# Side-chain replacements in a nanobody against fructose-2,6-bisphosphatase

The target was fructose-2,6-bisphosphatase from Alphaproteobacteria.

Target sequence: MADVTIADHASPAARTGIITLARHGEPALSRKVRLNAPEYGAWWARYEVGGLKDGQSPPDGLIQIARDADVIIASTRRRAIETANAVVAGKAYAADEAFIEAPLPPPPWPTWIRMSPKRLGFFARFWWWFFDHHGGQETRAQAEVRADQVADRLIALADQGQDVLVLAHGFFNWMIARSLKRRGLTKLLDQGHGYWSLKRFRRT

Starting nanobody, numbered sequentially along the chain: QLQLVESGGGLVQAGGSMRLSCAASRNIILYGMGWHRQAPGKQRELVAKIFEVHTKYADSVKGRFTISRDNTKNTVYLQMNSLKVEDTAVYYCAAADWAPFDSYWGQGTQVTVSS

Co-folded model of the target and the binder:
Amino acid sequence: MADVTIADHASPAARTGIITLARHGEPALSRKVRLNAPEYGAWWARYEVGGLKDGQSPPDGLIQIARDADVIIASTRRRAIETANAVVAGKAYAADEAFIEAPLPPPPWPTWIRMSPKRLGFFARFWWWFFDHHGGQETRAQAEVRADQVADRLIALADQGQDVLVLAHGFFNWMIARSLKRRGLTKLLDQGHGYWSLKRFRRT
Amino acid sequence: QLQLVESGGGLVQAGGSMRLSCAASRNIILYGMGWHRQAPGKQRELVAKIFEVHTKYADSVKGRFTISRDNTKNTVYLQMNSLKVEDTAVYYCAAADWAPFDSYWGQGTQVTVSS
């Protein structure tokens, strides 16, 4: 039994599943404002509980992937749940807190610095990632552990031959993808960072 | 893609000074830059980080080491003063991209502090 991994070299019929990571659809909360860092903190808090902008349709490719998936997992955030409900057409999925977005504390900047939430979020993420600016929330190191644990779970499902779809968030999906790549999985598709975008991976 | 080449290492007596340089293969203005070190038998540890004017230092080097950058030369420096035997290590230059937050590492340069 210990040589089952060696036998993988001689088992050409064995199939591993595909792991698909999808970002939620466009959130409803407006980005057409200018904020300082504390105001961004409040804006982000509203973002984290908010849902999707009305009138969106999921891409046909994502709907097909959901139809074909053996396992579907969504983050517990409202925007991810609404994404899943739009995509799965009544098919069952699991909501799992392990897939939530990494926290985004506002950068430690003077209040006279003001910019759009898009730019502030970019810098806030950089401070969180590069300077370990966690504001007492989940740290980069803790999020890396969570991403590694999630990646191991996804790989275990894929190694059982299951196609897995994750409906979650841009940055944490990137962290999961980073962990999958370190574990030797091959990237089959990368649609970038936009809403509804996909990244797909398979074990080689 | 981004190549980093460290230089300036060598042998120095305790109490002495040394300046490390890290030449980047392209413009570094949008990168977070840093220095790490690894002593024999120990884990690699952060020494210093810089993005624009913002810096962070390991407690063990605060007040003795200074990180700086020259964007016109695509170079990051580590000025090391009041060197101790404990500072002996291989020093690595590192860069962090903004998106997709990739990390780039140099090959390292040896710093040996003798008593």

Nothing was measured in a laboratory: the structures and the effect of each change were all computed predictions.

## 1. W98A/F101L

Two aromatic residues in the binder's CDR3 were made smaller. Trp98 had rested against target Phe122, Phe123 and Phe126, and Phe101 against target Arg125, Phe126, Trp129, Phe171 and Trp174.

Predicted affinity was lower than for the starting design, which remained the parent sequence. The variant could not be placed reliably on the target. Lost hydrophobic surface was a plausible cause, though the two effects could not be separated.

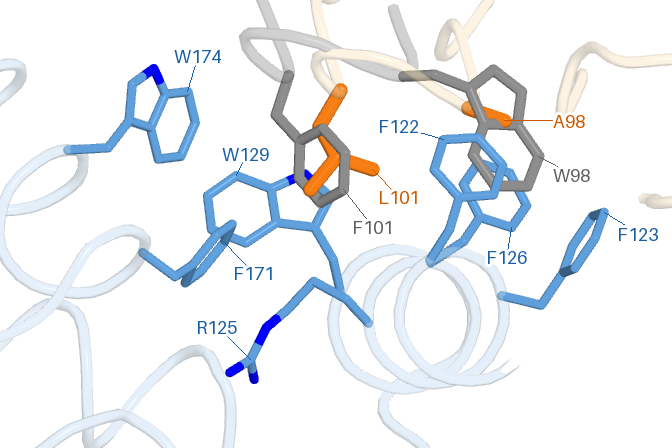
W98A and F101L near target Phe122, Phe126, Trp129 and Trp174, with old side chains in gray, new ones in orange and target residues in blue. In every panel, a dashed line is a polar contact in that particular model; the text follows the consensus of the predictions, so the two can differ.

## 2. F51H/H54V/T55Q

These replacements lay in CDR2. Binder Phe51 had contacted target Phe126, Trp127, Phe130 and Phe131, His54 had met target Trp127 and Phe131, and Thr55 had only grazed Phe131.

Predicted affinity decreased sharply, and no dependable binding geometry emerged. The more polar histidine at 51 may have suited its aromatic surroundings poorly, although the other replacements could have contributed.

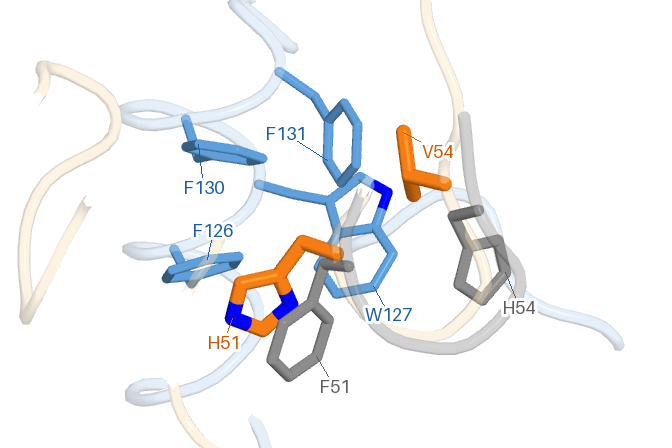
F51H and H54V, laid onto the parent sequence's pose, beside target Phe126, Trp127, Phe130 and Phe131.

## 3. M33Y/F101V

In the binder's CDR1, Met33, which had brushed target Phe130, became tyrosine. Valine replaced Phe101, the CDR3 ring lying against target Trp129, Phe171, Trp174 and their neighbors.

The pair gave much lower predicted affinity and an uncertain complex. Valine may have been too short to reach across the target's rings, or tyrosine too bulky for its site.

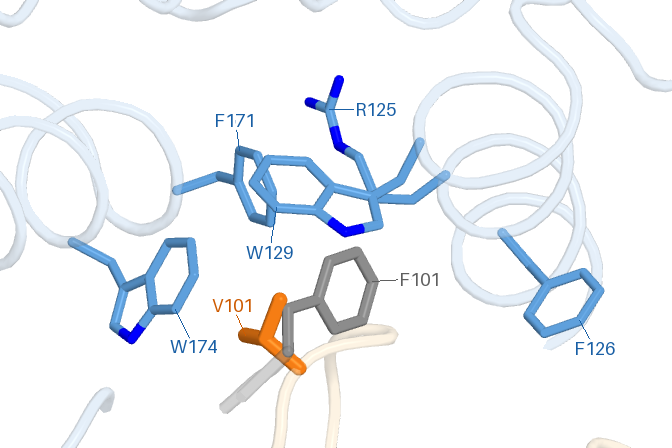
F101V among target Arg125, Phe126, Trp129, Phe171 and Trp174.

## 4. W98L

Leucine replaced binder Trp98, the CDR3 residue that had covered target Phe122, Phe123 and Phe126.

Predicted affinity increased, and this variant became the parent sequence. Leu98 still met target Phe122 and Phe126, though not Phe123, so the contacts alone did not explain the gain. A smaller, flexible hydrophobic side chain perhaps settled more easily against these rings than the rigid indole had.

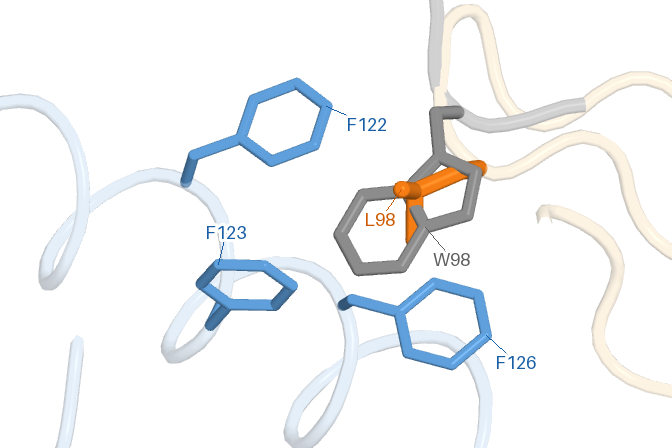
W98L beside target Phe122, Phe123 and Phe126.

## 5. L30N/H54F/A96V

Each of the binder's CDRs received a replacement. Leu30 in CDR1 had made no consistent target contact, His54 in CDR2 had touched target Trp127 and Phe131, and Ala96 in CDR3 had sat against target Phe130.

Predicted affinity was much higher, and all three were carried into the parent sequence. Phe54 kept histidine's partners and added target Trp109, Val96 stayed on target Phe130, and Asn30 had no regular partner. Binder Leu98 also reached target Phe123. Fuller hydrophobic packing at 54 and 96 was a reasonable explanation, but no replacement was tested alone.

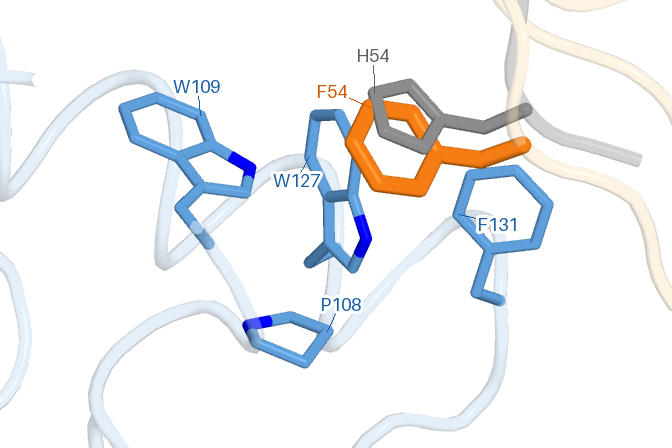
H54F with target Pro108, Trp109, Trp127 and Phe131.

## 6. F51L/V96L/F101A

Binder Phe51 in CDR2 had faced target Phe126, Trp127, Phe130 and Phe131. In CDR3, Val96 had touched target Phe130, and Phe101 had occupied the patch around target Trp129 and Trp174. The first two became leucine and the third alanine.

A large decrease in predicted affinity followed, leaving the binder's placement unresolved. Removing two rings probably stripped away much of the packing, particularly where alanine offered only a methyl group.

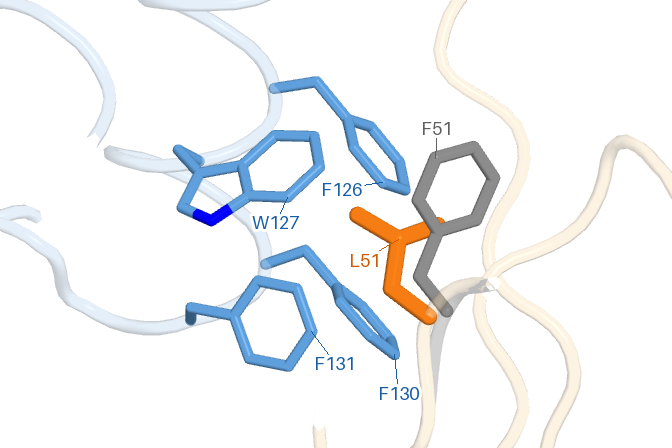
F51L, superimposed on the parent sequence's pose, with target Phe126, Trp127, Phe130 and Phe131.

## 7. D97P

Proline replaced Asp97 in the binder's CDR3, removing a charge and restricting the backbone. The aspartate had made only glancing contact with target Phe126.

Predicted affinity was essentially unchanged, and the parent sequence was kept. Pro97 likewise skimmed Phe126. Binder Phe101 gained a backbone hydrogen bond to target Trp129, and binder Asp102 a salt bridge with target Arg178, yet these added contacts brought no evident benefit.

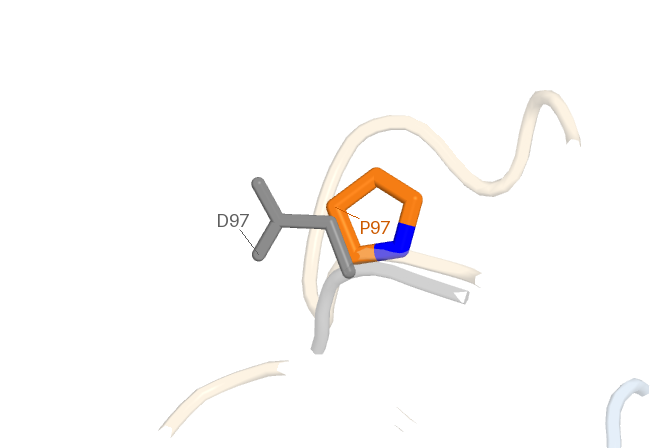
D97P, with no target residue near enough to be drawn.

## 8. F101I

Isoleucine took the place of binder Phe101, which had reached from CDR3 to target Arg125, Phe126, Trp129, Phe171 and Trp174.

This single replacement left predicted affinity far lower. Ile101 held target Trp129, Phe171 and Trp174 but lost Arg125 and Phe126. Elsewhere, binder Phe54 parted from target Trp109, and binder Leu98 from target Phe123. Isoleucine branches at its beta carbon, next to the backbone, and that shape may have fitted badly enough to loosen the wider interface.

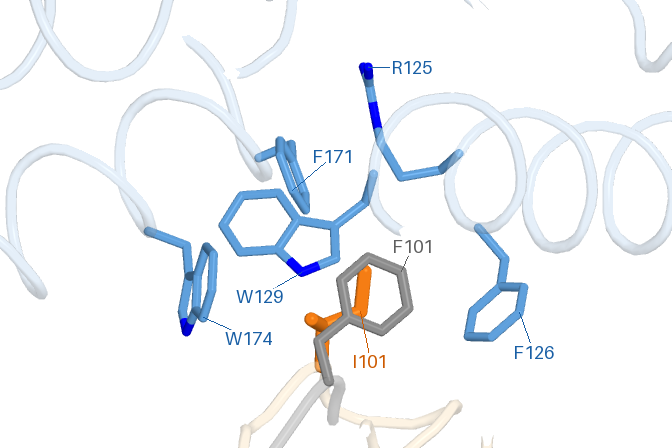
F101I beside target Arg125, Phe126, Trp129, Phe171 and Trp174.

## 9. F51S/L98P

Serine replaced binder Phe51, the CDR2 partner of target Phe126, Trp127, Phe130 and Phe131. Proline replaced Leu98, the CDR3 partner of target Phe122, Phe123 and Phe126.

Predicted affinity decreased steeply, and the modelled complex was too uncertain to show contacts. A small, polar serine was unlikely to substitute for a ring among aromatic residues, and proline may also have distorted CDR3.

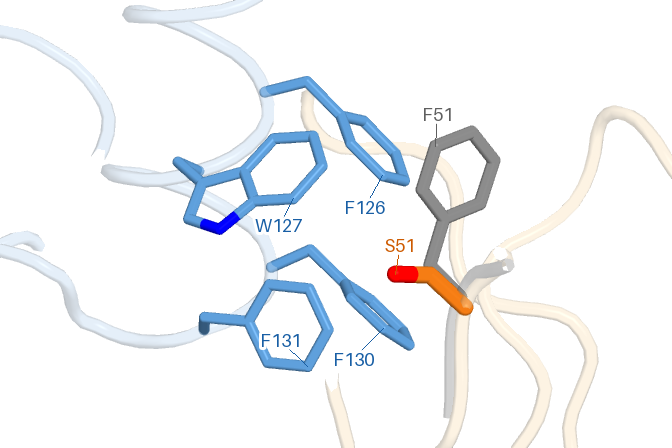
F51S, overlaid on the parent sequence's pose, near target Phe126, Trp127, Phe130 and Phe131.

## 10. V96T/L98V/F101L

Three CDR3 residues changed together. Binder Val96 had met target Phe130, Leu98 had met target Phe122, Phe123 and Phe126, and Phe101 had spanned the patch from target Arg125 to Trp174.

Predicted affinity stayed about level, so the parent sequence stood. Thr96 retained target Phe130, Val98 gave up only target Phe123, and Leu101 only target Arg125. Unlike isoleucine, leucine at 101 preserved the contact with target Phe126, perhaps because it branches farther from the backbone. This tolerance cast suspicion on W98A in variant 1, although the surrounding sequence differed.

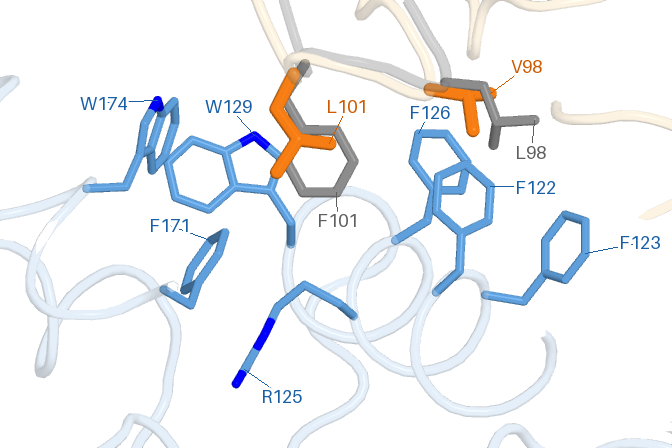
L98V and F101L with target Phe122, Phe123, Phe126, Trp129 and Trp174.

## 11. P100T/F101L

Here leucine at 101 was paired with threonine at the neighboring CDR3 position. In the parent sequence, binder Pro100 had lightly touched target Trp174, while Phe101 had contacted target Arg125, Phe126, Trp129, Phe171 and Trp174.

The variant had higher predicted affinity and became the new parent sequence. Thr100 remained at the edge of target Trp174, and Leu101 kept the aromatic partners but not Arg125. Binder Ala99 lost its contact with target Phe122. The contacts did not account for the increase; removing proline may have let the loop seat leucine more comfortably.

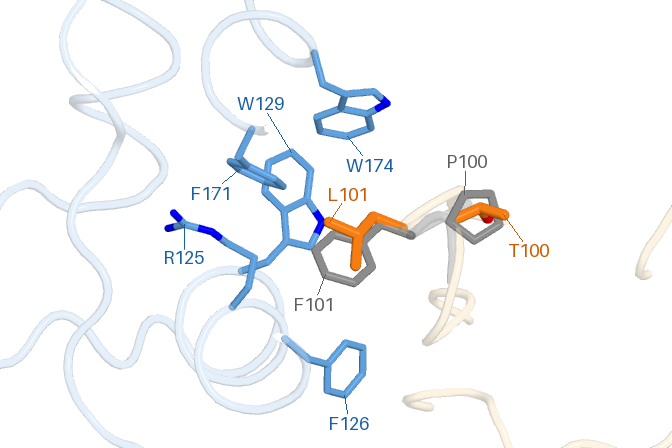
P100T and F101L near target Phe126, Trp129, Phe171 and Trp174.

## 12. K56E

This replacement reversed a charge in CDR2. Binder Lys56 had lain against target Phe131 and donated a hydrogen bond to its backbone.

Predicted affinity was much lower. Glu56 found no lasting contact, the binder shifted, and its Phe51 came away from target Phe130. Glutamate cannot donate lysine's hydrogen bond, and its negative charge was probably unwelcome near the backbone carbonyl of target Phe131 and the adjacent Asp132.

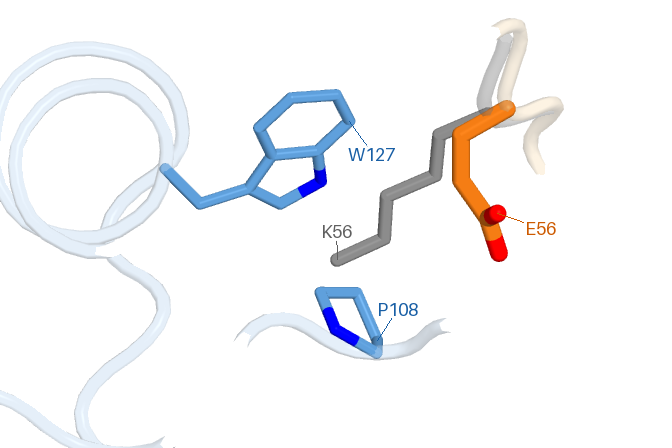
K56E, with the earlier binder laid onto the new pose, near target Pro108 and Trp127.

## 13. F51V/T55F

One ring was removed from CDR2 and another introduced. Binder Phe51 had nestled among target Phe126, Trp127, Phe130 and Phe131, whereas Thr55 had scarcely reached Phe131.

The result was a large decrease in predicted affinity, with no trustworthy arrangement of the two chains. Valine probably left the aromatic cluster poorly filled, and a ring at peripheral position 55 apparently could not compensate.

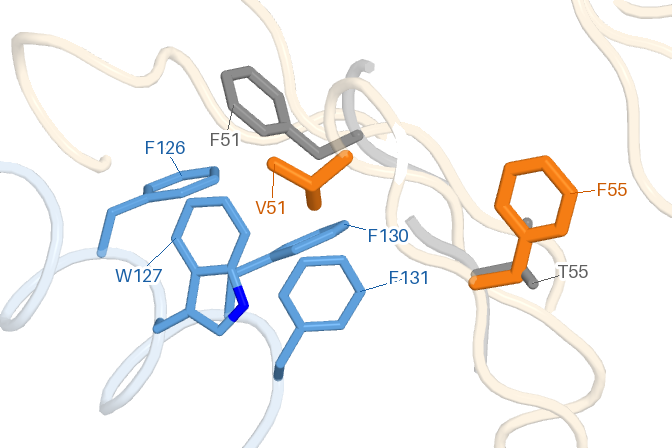
F51V and T55F, placed on the parent sequence's pose, with target Phe126, Trp127, Phe130 and Phe131.

## 14. T55I/V96W/L101D

Binder Thr55 in CDR2, marginally in contact with target Phe131, became isoleucine. In CDR3, tryptophan replaced Val96, which had touched target Phe130, and aspartate replaced Leu101, which had touched target Phe126, Trp129, Phe171 and Trp174.

Predicted affinity decreased greatly, and new contacts could not be assigned reliably. Burying a carboxylate among aromatic rings would likely have been costly, and tryptophan may have overcrowded position 96.

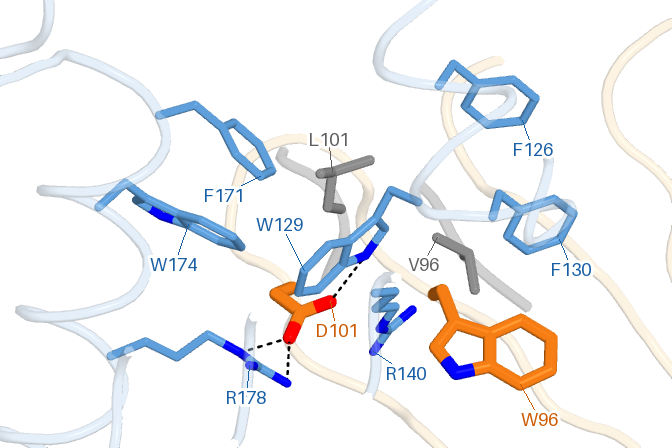
V96W and L101D with target Phe126, Trp129, Phe130, Phe171 and Trp174.

## 15. V53I/K56L/S103E

Leucine replaced binder Lys56, which had both leaned on target Phe131 and hydrogen-bonded to its backbone. The other two sites, Val53 in CDR2 and Ser103 in CDR3, had lacked persistent target contacts.

There was little change in predicted affinity, and the parent sequence was retained. Leu56 touched target Phe131 without the hydrogen bond, Glu103 formed a salt bridge with target Arg140, and Ile53 gained no partner. The loss with K56E may therefore have reflected charge more than the missing bond, unless the new salt bridge masked a cost here.

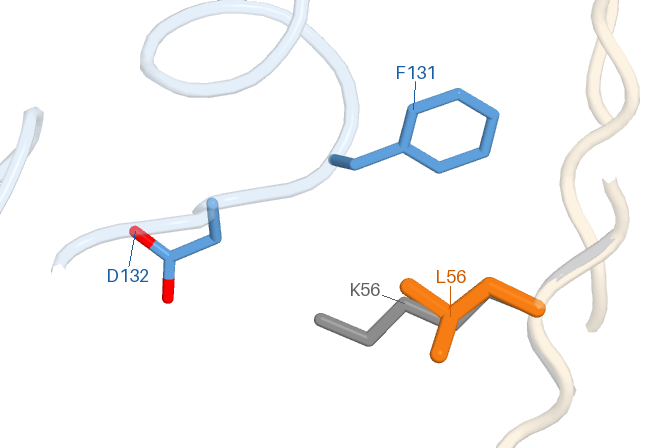
K56L beside target Phe131 and Asp132.

## The best design and what the target favored

Variant 11 was the best overall. It carried L30N/H54F/A96V/W98L/P100T/F101L, and its predicted affinity was far higher than that of the starting nanobody.

Final sequence: QLQLVESGGGLVQAGGSMRLSCAASRNIINYGMGWHRQAPGKQRELVAKIFEVFTKYADSVKGRFTISRDNTKNTVYLQMNSLKVEDTAVYYCAAVDLATLDSYWGQGTQVTVSS

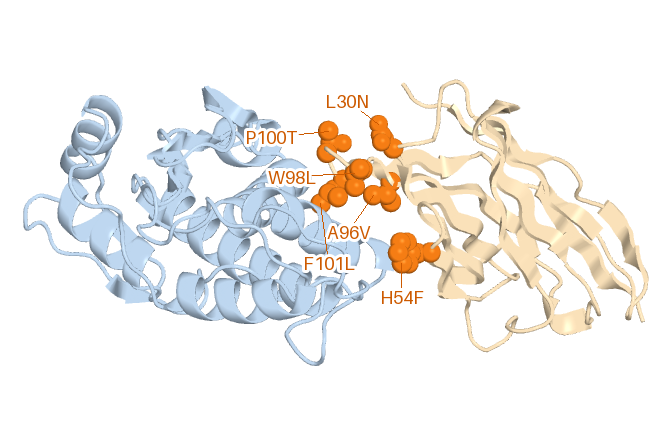
The whole final complex, with the target in pale blue, the binder in pale orange and side chains that differ from the start as orange spheres.

The predictions favored well-fitted hydrophobic side chains against this aromatic, mostly helical target surface. In the binder's CDR2, that meant Phe51 against target Phe126, Trp127, Phe130 and Phe131, and Phe54 extending to target Trp109, although neither position was varied alone. Binder Lys49 and Lys56 added packing and hydrogen bonds to the target backbone at Phe130 and Phe131, respectively; leucine was tolerated at 56 in one combination.

In CDR3, the predictions favored a compact residue such as valine at 96 against target Phe130, and leucine over tryptophan at 98 against target Phe122, Phe123 and Phe126. Position 101 called for phenylalanine or leucine to bridge target Phe126, Trp129, Phe171 and Trp174, with leucine doing best beside binder Thr100.

The clearest choices to avoid were glutamate at 56 and isoleucine at 101. Predicted affinity was also lower in every combination that removed Phe51, enlarged 96 beyond valine, put alanine or proline at 98, or put valine, alanine or aspartate at 101.